# Fitting a nanobody to a charged and aromatic enzyme surface

A surface that mixes long, positively charged side chains with aromatic and aliphatic ones poses a chemical problem. Covering nonpolar groups is favorable, but covering a charge strips away its water, and a binder must offer something in return. Our target, adenosylcobinamide kinase/adenosylcobinamide-phosphate guanylyltransferase from Eubacterium pyruvativorans, presents such a surface.

Target sequence: MIFIFGGAYQGKLEYALKRFRLEPSDAVCCDGEEVPPDLTEKKIICHFERLVLYCVKNGMDAPDYVRKLEKKLENRIVIMDDISRGVVPMDPLARRWREANGRVSCFLSSRASETVHVFCGLAETLGKDEEK

Starting nanobody: QVQLQESGGGSVQAGGSLRLSCVASGSISSRDSMDWYRQAPGKQRELVAGIYRSGFILYGDFVKGRFTISRDNAKNTVYLQMDSLKPEDTAVYYCAATLERTFLNFETYWGHGTQVTVSS

Here is the predicted structure of the unmutated complex.
Amino acid sequence: MIFIFGGAYQGKLEYALKRFRLEPSDAVCCDGEEVPPDLTEKKIICHFERLVLYCVKNGMDAPDYVRKLEKKLENRIVIMDDISRGVVPMDPLARRWREANGRVSCFLSSRASETVHVFCGLAETLGKDEEK
Amino acid sequence: QVQLQESGGGSVQAGGSLRLSCVASGSISSRDSMDWYRQAPGKQRELVAGIYRSGFILYGDFVKGRFTISRDNAKNTVYLQMDSLKPEDTAVYYCAATLERTFLNFETYWGHGTQVTVSS
């Protein structure tokens, strides 16, 4: 899979659509309330941090849930907002969500064939060679 | 900046197979793609398949498992294995490379094309 990570409103989905010559209809976006029925049928899964939110809200272990999805994420593009930056939240749900997102993003980047960081209208491939 | 040389086109009977090759001169980065497009007479050019250095692959909907794209990074070469060929696959096949110039700004370089003809 390709993992695309960065702050909200940094152009991650637009970058994925343009680079991979895909249309908005090739994407499914998580909302934090339910698991989209077409989650594993779309080429792009956006707002993956909200799938983690769904897990946290329902008392699920998000890293374990995502690990069980790994095969279904092959040859897909996973887009996730970085919510770990800024002030540590006082709300216990937001803390659990931030911690769970950290663990999920580490797992995704460890399994991705390419990890792309999008920041302020720039894209960079992070710390991993595909093949020598 | 990037030059592309196709080979392997020709004529074949329906149900047959061909393997197209494309060699790139110049550097294709990890975020760039190498692609096959085709254009039949009177039709628009359409994506057949694309492949990234990361191993991410795209196929056009019409392929339906009949074609396989692959690459040899050491030789800077991309291949299209075409099986179960049909007369409707008759077209000029173009190798292409799509390079990321700046954020959201992509540029495509084209080969000269190779003719594939499938007779019934």

All structures and binding outcomes here are computed predictions, not measurements. Numbering runs sequentially along each chain and follows no antibody scheme. Each mutant is made from, and compared with, the best design so far, called the parent. Mutations are always in the binder, mostly in its binding loops, CDR1 to CDR3.

## Asp35Met and Glu100Ile

Asp35 in CDR1 forms a salt bridge with target Arg21, while Glu100 in CDR3 lies against target Tyr15 and hydrogen-bonds to it. The binder bearing Asp35Met and Glu100Ile is predicted to underperform the parent by a wide margin.

The mutant has no reliable placement on the target. Both nonpolar replacements remove a polar interaction, so either could be responsible.

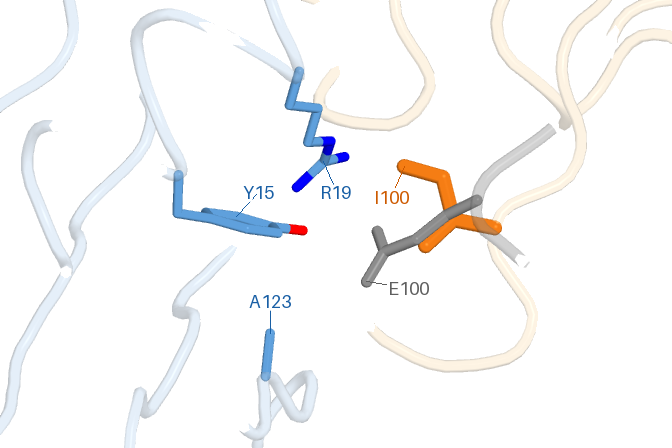
Glu100Ile, laid onto the parent's pose near target Tyr15, Arg19 and Ala123, with the old side chain gray, the new one orange and target residues blue. Dashes in these pictures mark polar contacts in a single prediction; the description keeps to bonds found in a majority of the models.

## Tyr52Asn and Glu100Asp

Tyr52 in CDR2 rests on target Phe20 and hydrogen-bonds to target Arg21 and the backbone of Arg19. Glu100 reaches target Tyr15. Tyr52Asn with Glu100Asp yields a binder expected to grip less firmly than the parent.

Asn52 trades the tyrosine's contacts for a hydrogen bond to target Glu114, and Asp100 only grazes target Tyr15. Both side chains stay polar but may be too short for their old partners.

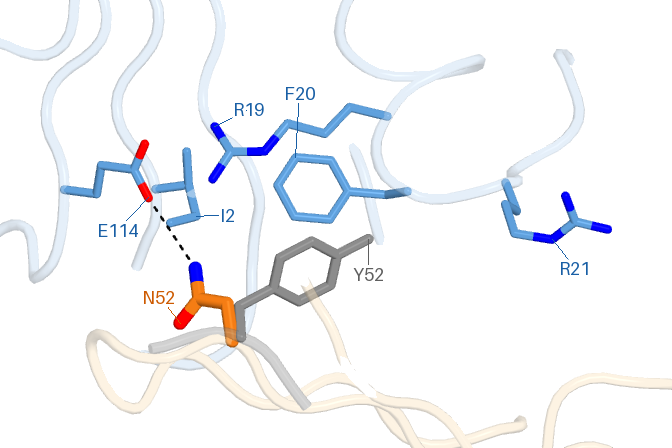
Tyr52Asn beside target Ile2, Arg19, Phe20, Arg21 and Glu114.

## Phe56Glu

Phe56 in CDR2 nestles among target Ile2, Phe20, Lys43, Asn75, Arg76 and Ile77. The prediction for Phe56Glu is a major setback.

No dependable binding mode emerges. Despite the basic residues nearby, the ring probably occupies a largely nonpolar patch, where a carboxylate would be costly to bury.

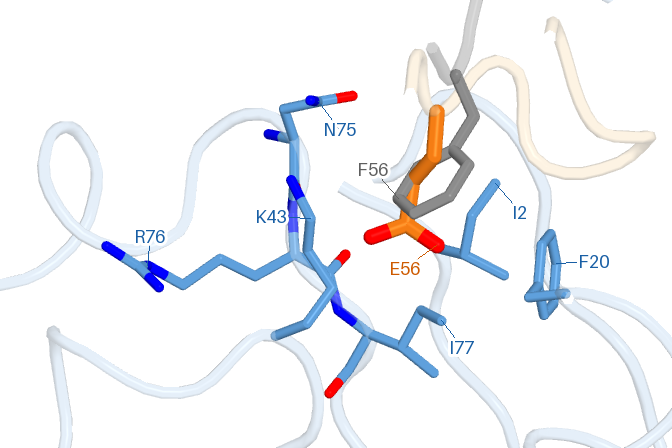
Phe56Glu, laid onto the parent's pose among target Ile2, Phe20, Lys43, Asn75, Arg76 and Ile77.

## Asp35Tyr

Asp35 pairs its negative charge with target Arg21. With Asp35Tyr in place, predicted binding is much weaker than the parent's.

The mutant's position on the target is uncertain. Tyrosine can hydrogen-bond, but it is neutral and bulky. Together with the methionine mutant, this suggests that the position needs a small acid.

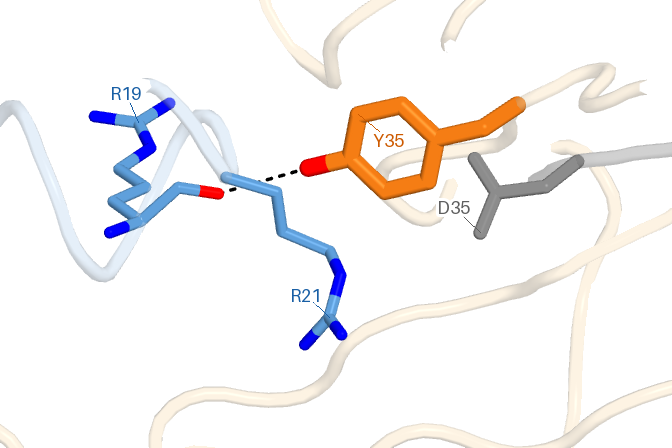
Asp35Tyr with target Arg19 and Arg21.

## Arg53His and Phe103Gly

Arg53 in CDR2 has no lasting partner, whereas Phe103 in CDR3 contacts target Gly11, Tyr15, Val118, Gly121, Leu122 and Ala123. Arg53His with Phe103Gly is predicted to be affinity-reducing.

His53 brushes target Glu131, and Gly103 keeps only faint contact with the ring's former surroundings. Lost nonpolar packing is the likelier cause, though neither mutation is tested alone.

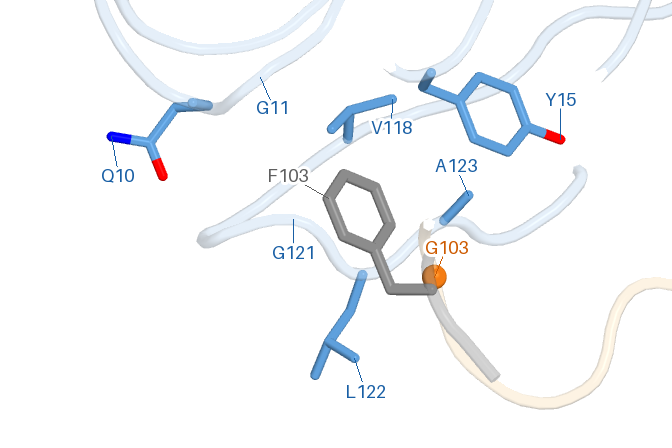
Phe103Gly near target Gln10, Gly11, Tyr15, Val118, Gly121, Leu122 and Ala123.

## Ile57Leu and Thr102Ser

Ile57 in CDR2 hydrogen-bonds through its backbone to target Asn75, and Thr102 in CDR3 makes no steady contact. Should the binder carry Ile57Leu and Thr102Ser, its affinity is expected to rise.

Leu57 keeps the backbone bond and Ser102 remains unengaged, so contacts do not explain the gain. Both mutations remove a branch next to the backbone, which might ease the loops' conformations. This mutant becomes the parent.

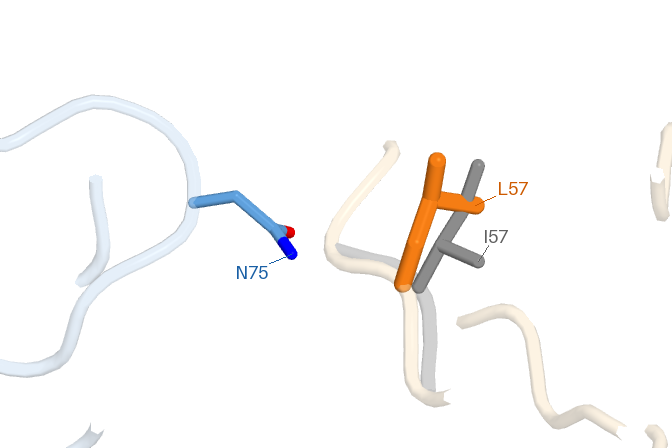
Ile57Leu beside target Asn75.

## Phe56Arg and Leu104Met

Phe56 covers the patch around target Ile2, Phe20 and Ile77, while Leu104 in CDR3 leans on target Glu14 and Tyr15. The binder bearing Phe56Arg and Leu104Met is predicted to fall far short of the parent.

It finds no convincing orientation. Methionine is a mild substitute for leucine, so suspicion falls on the arginine, which brings a positive charge to a nonpolar patch near target Lys43 and Arg76. That fits the glutamate result, although Met104 may contribute.

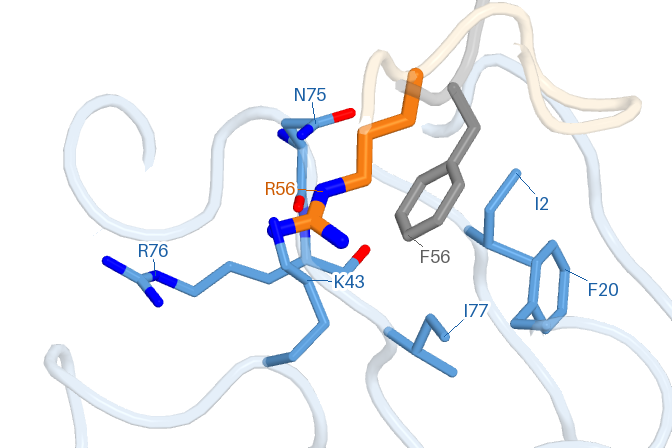
Phe56Arg, laid onto the parent's pose among target Ile2, Phe20, Lys43, Asn75, Arg76 and Ile77.

## Arg31Leu

Arg31 in CDR1 lies against target Arg19, bringing like charges close, and makes a backbone hydrogen bond to it. It also hydrogen-bonds to the backbone of target Ala123. Arg31Leu yields a binder predicted to grip more firmly than the parent.

Leu31 has no steady contact, but the binder shifts. Its Asp32 gains a salt bridge with target Arg19, Ser54 bonds to target Glu114, and Phe56 reaches target Met1. Binder residues Tyr52, Leu57 and Glu100 lose their hydrogen bonds to target Arg19, Asn75 and Tyr15, respectively. Replacing repulsion with attraction plausibly outweighs those losses. Leu31 is carried forward.

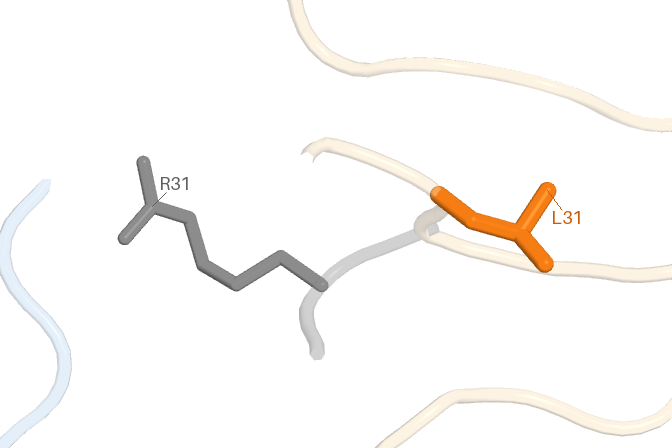
Arg31Leu, with the old binder laid onto the new pose and no target residue close enough to draw.

## Ser30Gly and Phe106Tyr

Ser30 in CDR1 has no regular partner, and Phe106 in CDR3 sits against target Tyr15, Lys18 and Arg19. The computed verdict on Ser30Gly with Phe106Tyr is an improvement.

Gly30 is also unengaged. Tyr106 stays on target Lys18 and Arg19 but leaves Tyr15, and binder Thr98 switches from hydrogen bonding to packing with target Arg21. A more polar ring may suit these charged neighbors, although no new hydrogen bond appears. Both mutations enter the parent.

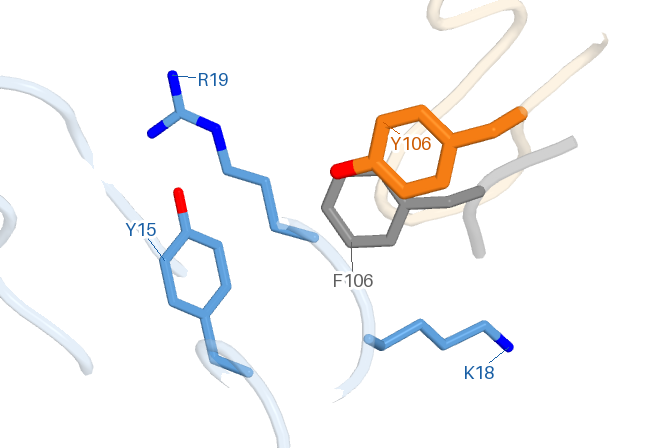
Phe106Tyr beside target Tyr15, Lys18 and Arg19.

## Gly30Ser and Asn105Asp

Neither Gly30 nor Asn105, in CDR3, consistently touches the target. With Gly30Ser and Asn105Asp in place, modelled binding is about the same as the parent's.

The replacements make no steady contact either. Restoring serine at no apparent cost hints that Tyr106 supplied the previous gain, unless the two mutations here cancel. The parent stays.

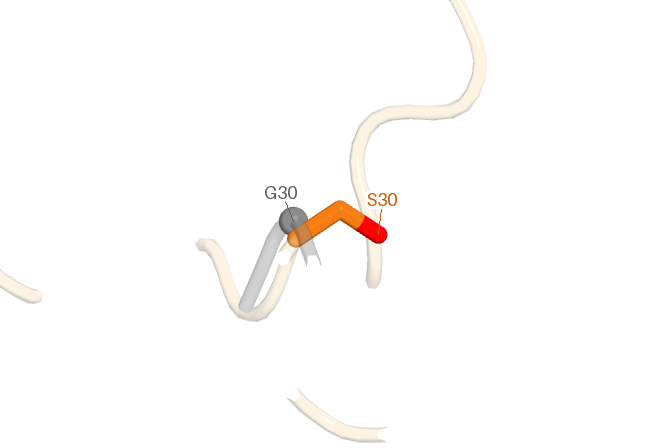
Gly30Ser, with no target residue close enough to draw.

## Tyr52Asn

In the current parent, Tyr52 rests on target Phe20 and hydrogen-bonds to target Arg21. On its own, Tyr52Asn is predicted to be strongly affinity-reducing.

Asn52 still touches target Phe20, and both it and binder Ser54 bond to target Glu114. However, target Arg21 loses its contacts with binder positions 52 and 98. The new bonds apparently cannot replace a ring long enough to deliver a hydroxyl to that arginine.

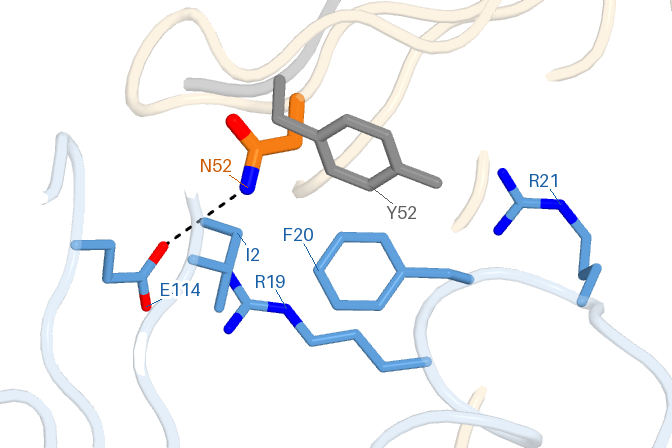
Tyr52Asn with target Ile2, Arg19, Phe20, Arg21 and Glu114.

## Asn105Asp

Asn105 has no lasting contact with the target. Should the binder carry Asn105Asp alone, its affinity is expected to hold steady.

Asp105 finds no partner, which suggests that an added acid helps little unless it meets a basic group. This result also makes cancellation in the Gly30Ser and Asn105Asp mutant unlikely. The parent is kept.

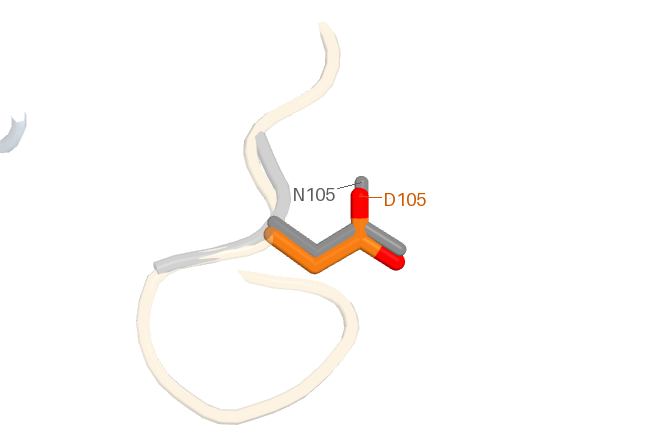
Asn105Asp, with no target residue close enough to draw.

## Ser29Phe and Tyr106Phe

Ser29 in CDR1 does not engage the target, while Tyr106 lies along target Lys18 and Arg19. The binder bearing Ser29Phe and Tyr106Phe is predicted to underperform the parent severely.

Phe29 makes no steady contact. Phe106 regains target Tyr15, and binder Thr98 stops packing against target Arg21. The direction agrees with a preference for tyrosine at 106, but the contacts do not explain so large a loss. Bulky Phe29 might also disturb its loop.

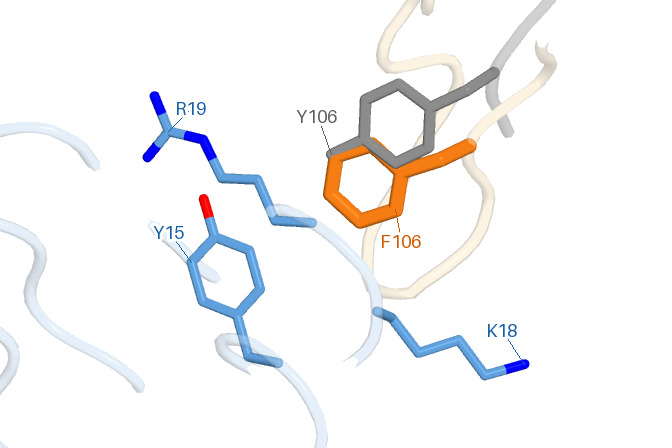
Tyr106Phe beside target Tyr15, Lys18 and Arg19.

## Asp32Glu and Leu104Tyr

Asp32 forms a salt bridge with target Arg19, and Leu104 contacts target Tyr15 and Lys18. Asp32Glu with Leu104Tyr yields a binder expected to grip far less firmly than the parent.

Glu32 keeps the bridge. Tyr104 touches target Tyr15, Gly121 and Ala123 and adds hydrogen bonds involving target Lys18 and Gly121. Yet binder Ser33, Tyr52 and Thr98 all lose contacts with target Arg21. Either larger side chain could be nudging the binder away from this arginine, so local gains can mislead.

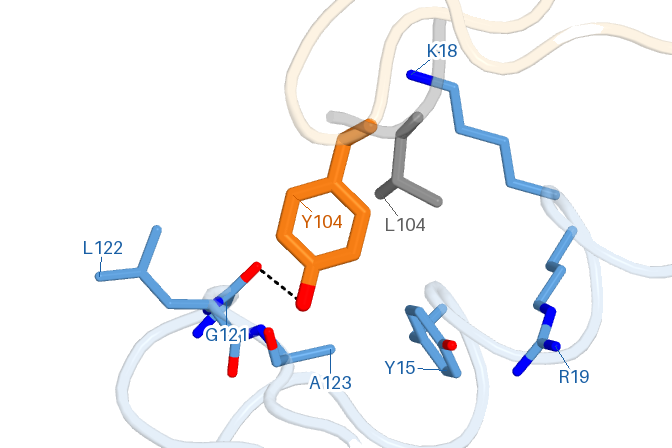
Leu104Tyr among target Tyr15, Lys18, Arg19, Gly121, Leu122 and Ala123.

## Asp32Leu and Phe56Leu

Asp32 pairs with target Arg19, and Phe56 covers target Met1, Ile2, Phe20, Asn75, Arg76 and Ile77. The prediction for Asp32Leu with Phe56Leu is a large setback.

The binder docks differently, with Leu32 against target Gly59 and Leu56 against target Val35, Met60 and Tyr65. Losing a salt bridge and an aromatic ring together probably leaves too little to hold the parent's pose, but their shares cannot be separated.

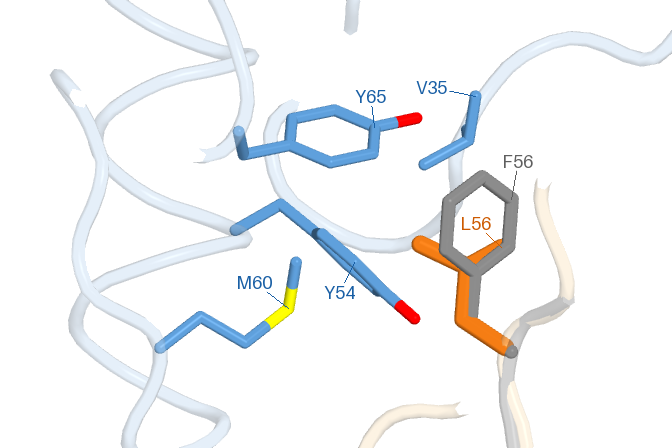
Phe56Leu, with the old binder laid onto the new pose, near target Val35, Tyr54, Met60 and Tyr65.

## What this target wants from a binder

The best design carries Ser30Gly, Arg31Leu, Ile57Leu, Thr102Ser and Phe106Tyr. Its interface is modelled with confidence, and its predicted binding is far stronger than the starting nanobody's.

Final nanobody: QVQLQESGGGSVQAGGSLRLSCVASGSISGLDSMDWYRQAPGKQRELVAGIYRSGFLLYGDFVKGRFTISRDNAKNTVYLQMDSLKPEDTAVYYCAATLERSFLNYETYWGHGTQVTVSS

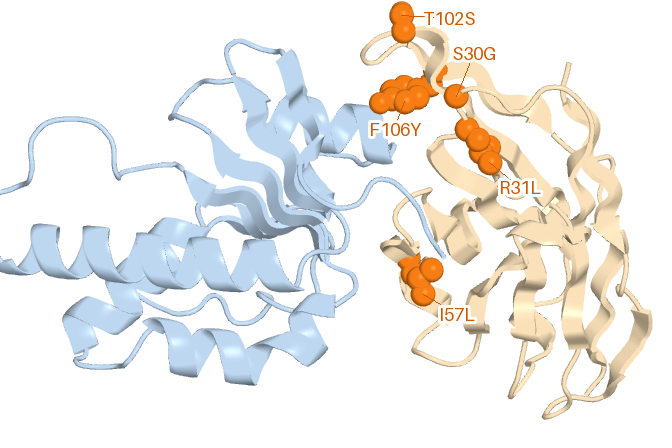
The final complex, with the target pale blue, the binder pale orange and side chains that differ from the start as orange spheres.

The predictions favor short acids placed directly against the target's arginines: binder Asp32 for Arg19 and binder Asp35 for Arg21. Binder Ser33, Tyr52 and Thr98 also surround target Arg21, and Tyr52 appears to need both its length and its hydroxyl. Framework Asp61 adds a salt bridge with target Lys43, though it is never varied.

They also favor aromatic rings at binder positions 56, 103 and 106. Phe56 covers target Ile2, Phe20 and Ile77, Phe103 lies between target Tyr15 and Leu122, and Tyr106 follows target Lys18 and Arg19. The evidence for 103 and 106, and for keeping leucine at 104, comes from paired mutations and is less direct. Positions 30 and 105 tolerate the small changes tried.

The predictions argue against a positive charge at binder position 31, a charge at 56, a bulky neutral residue at 35, and new contacts won at the expense of those around target Arg21.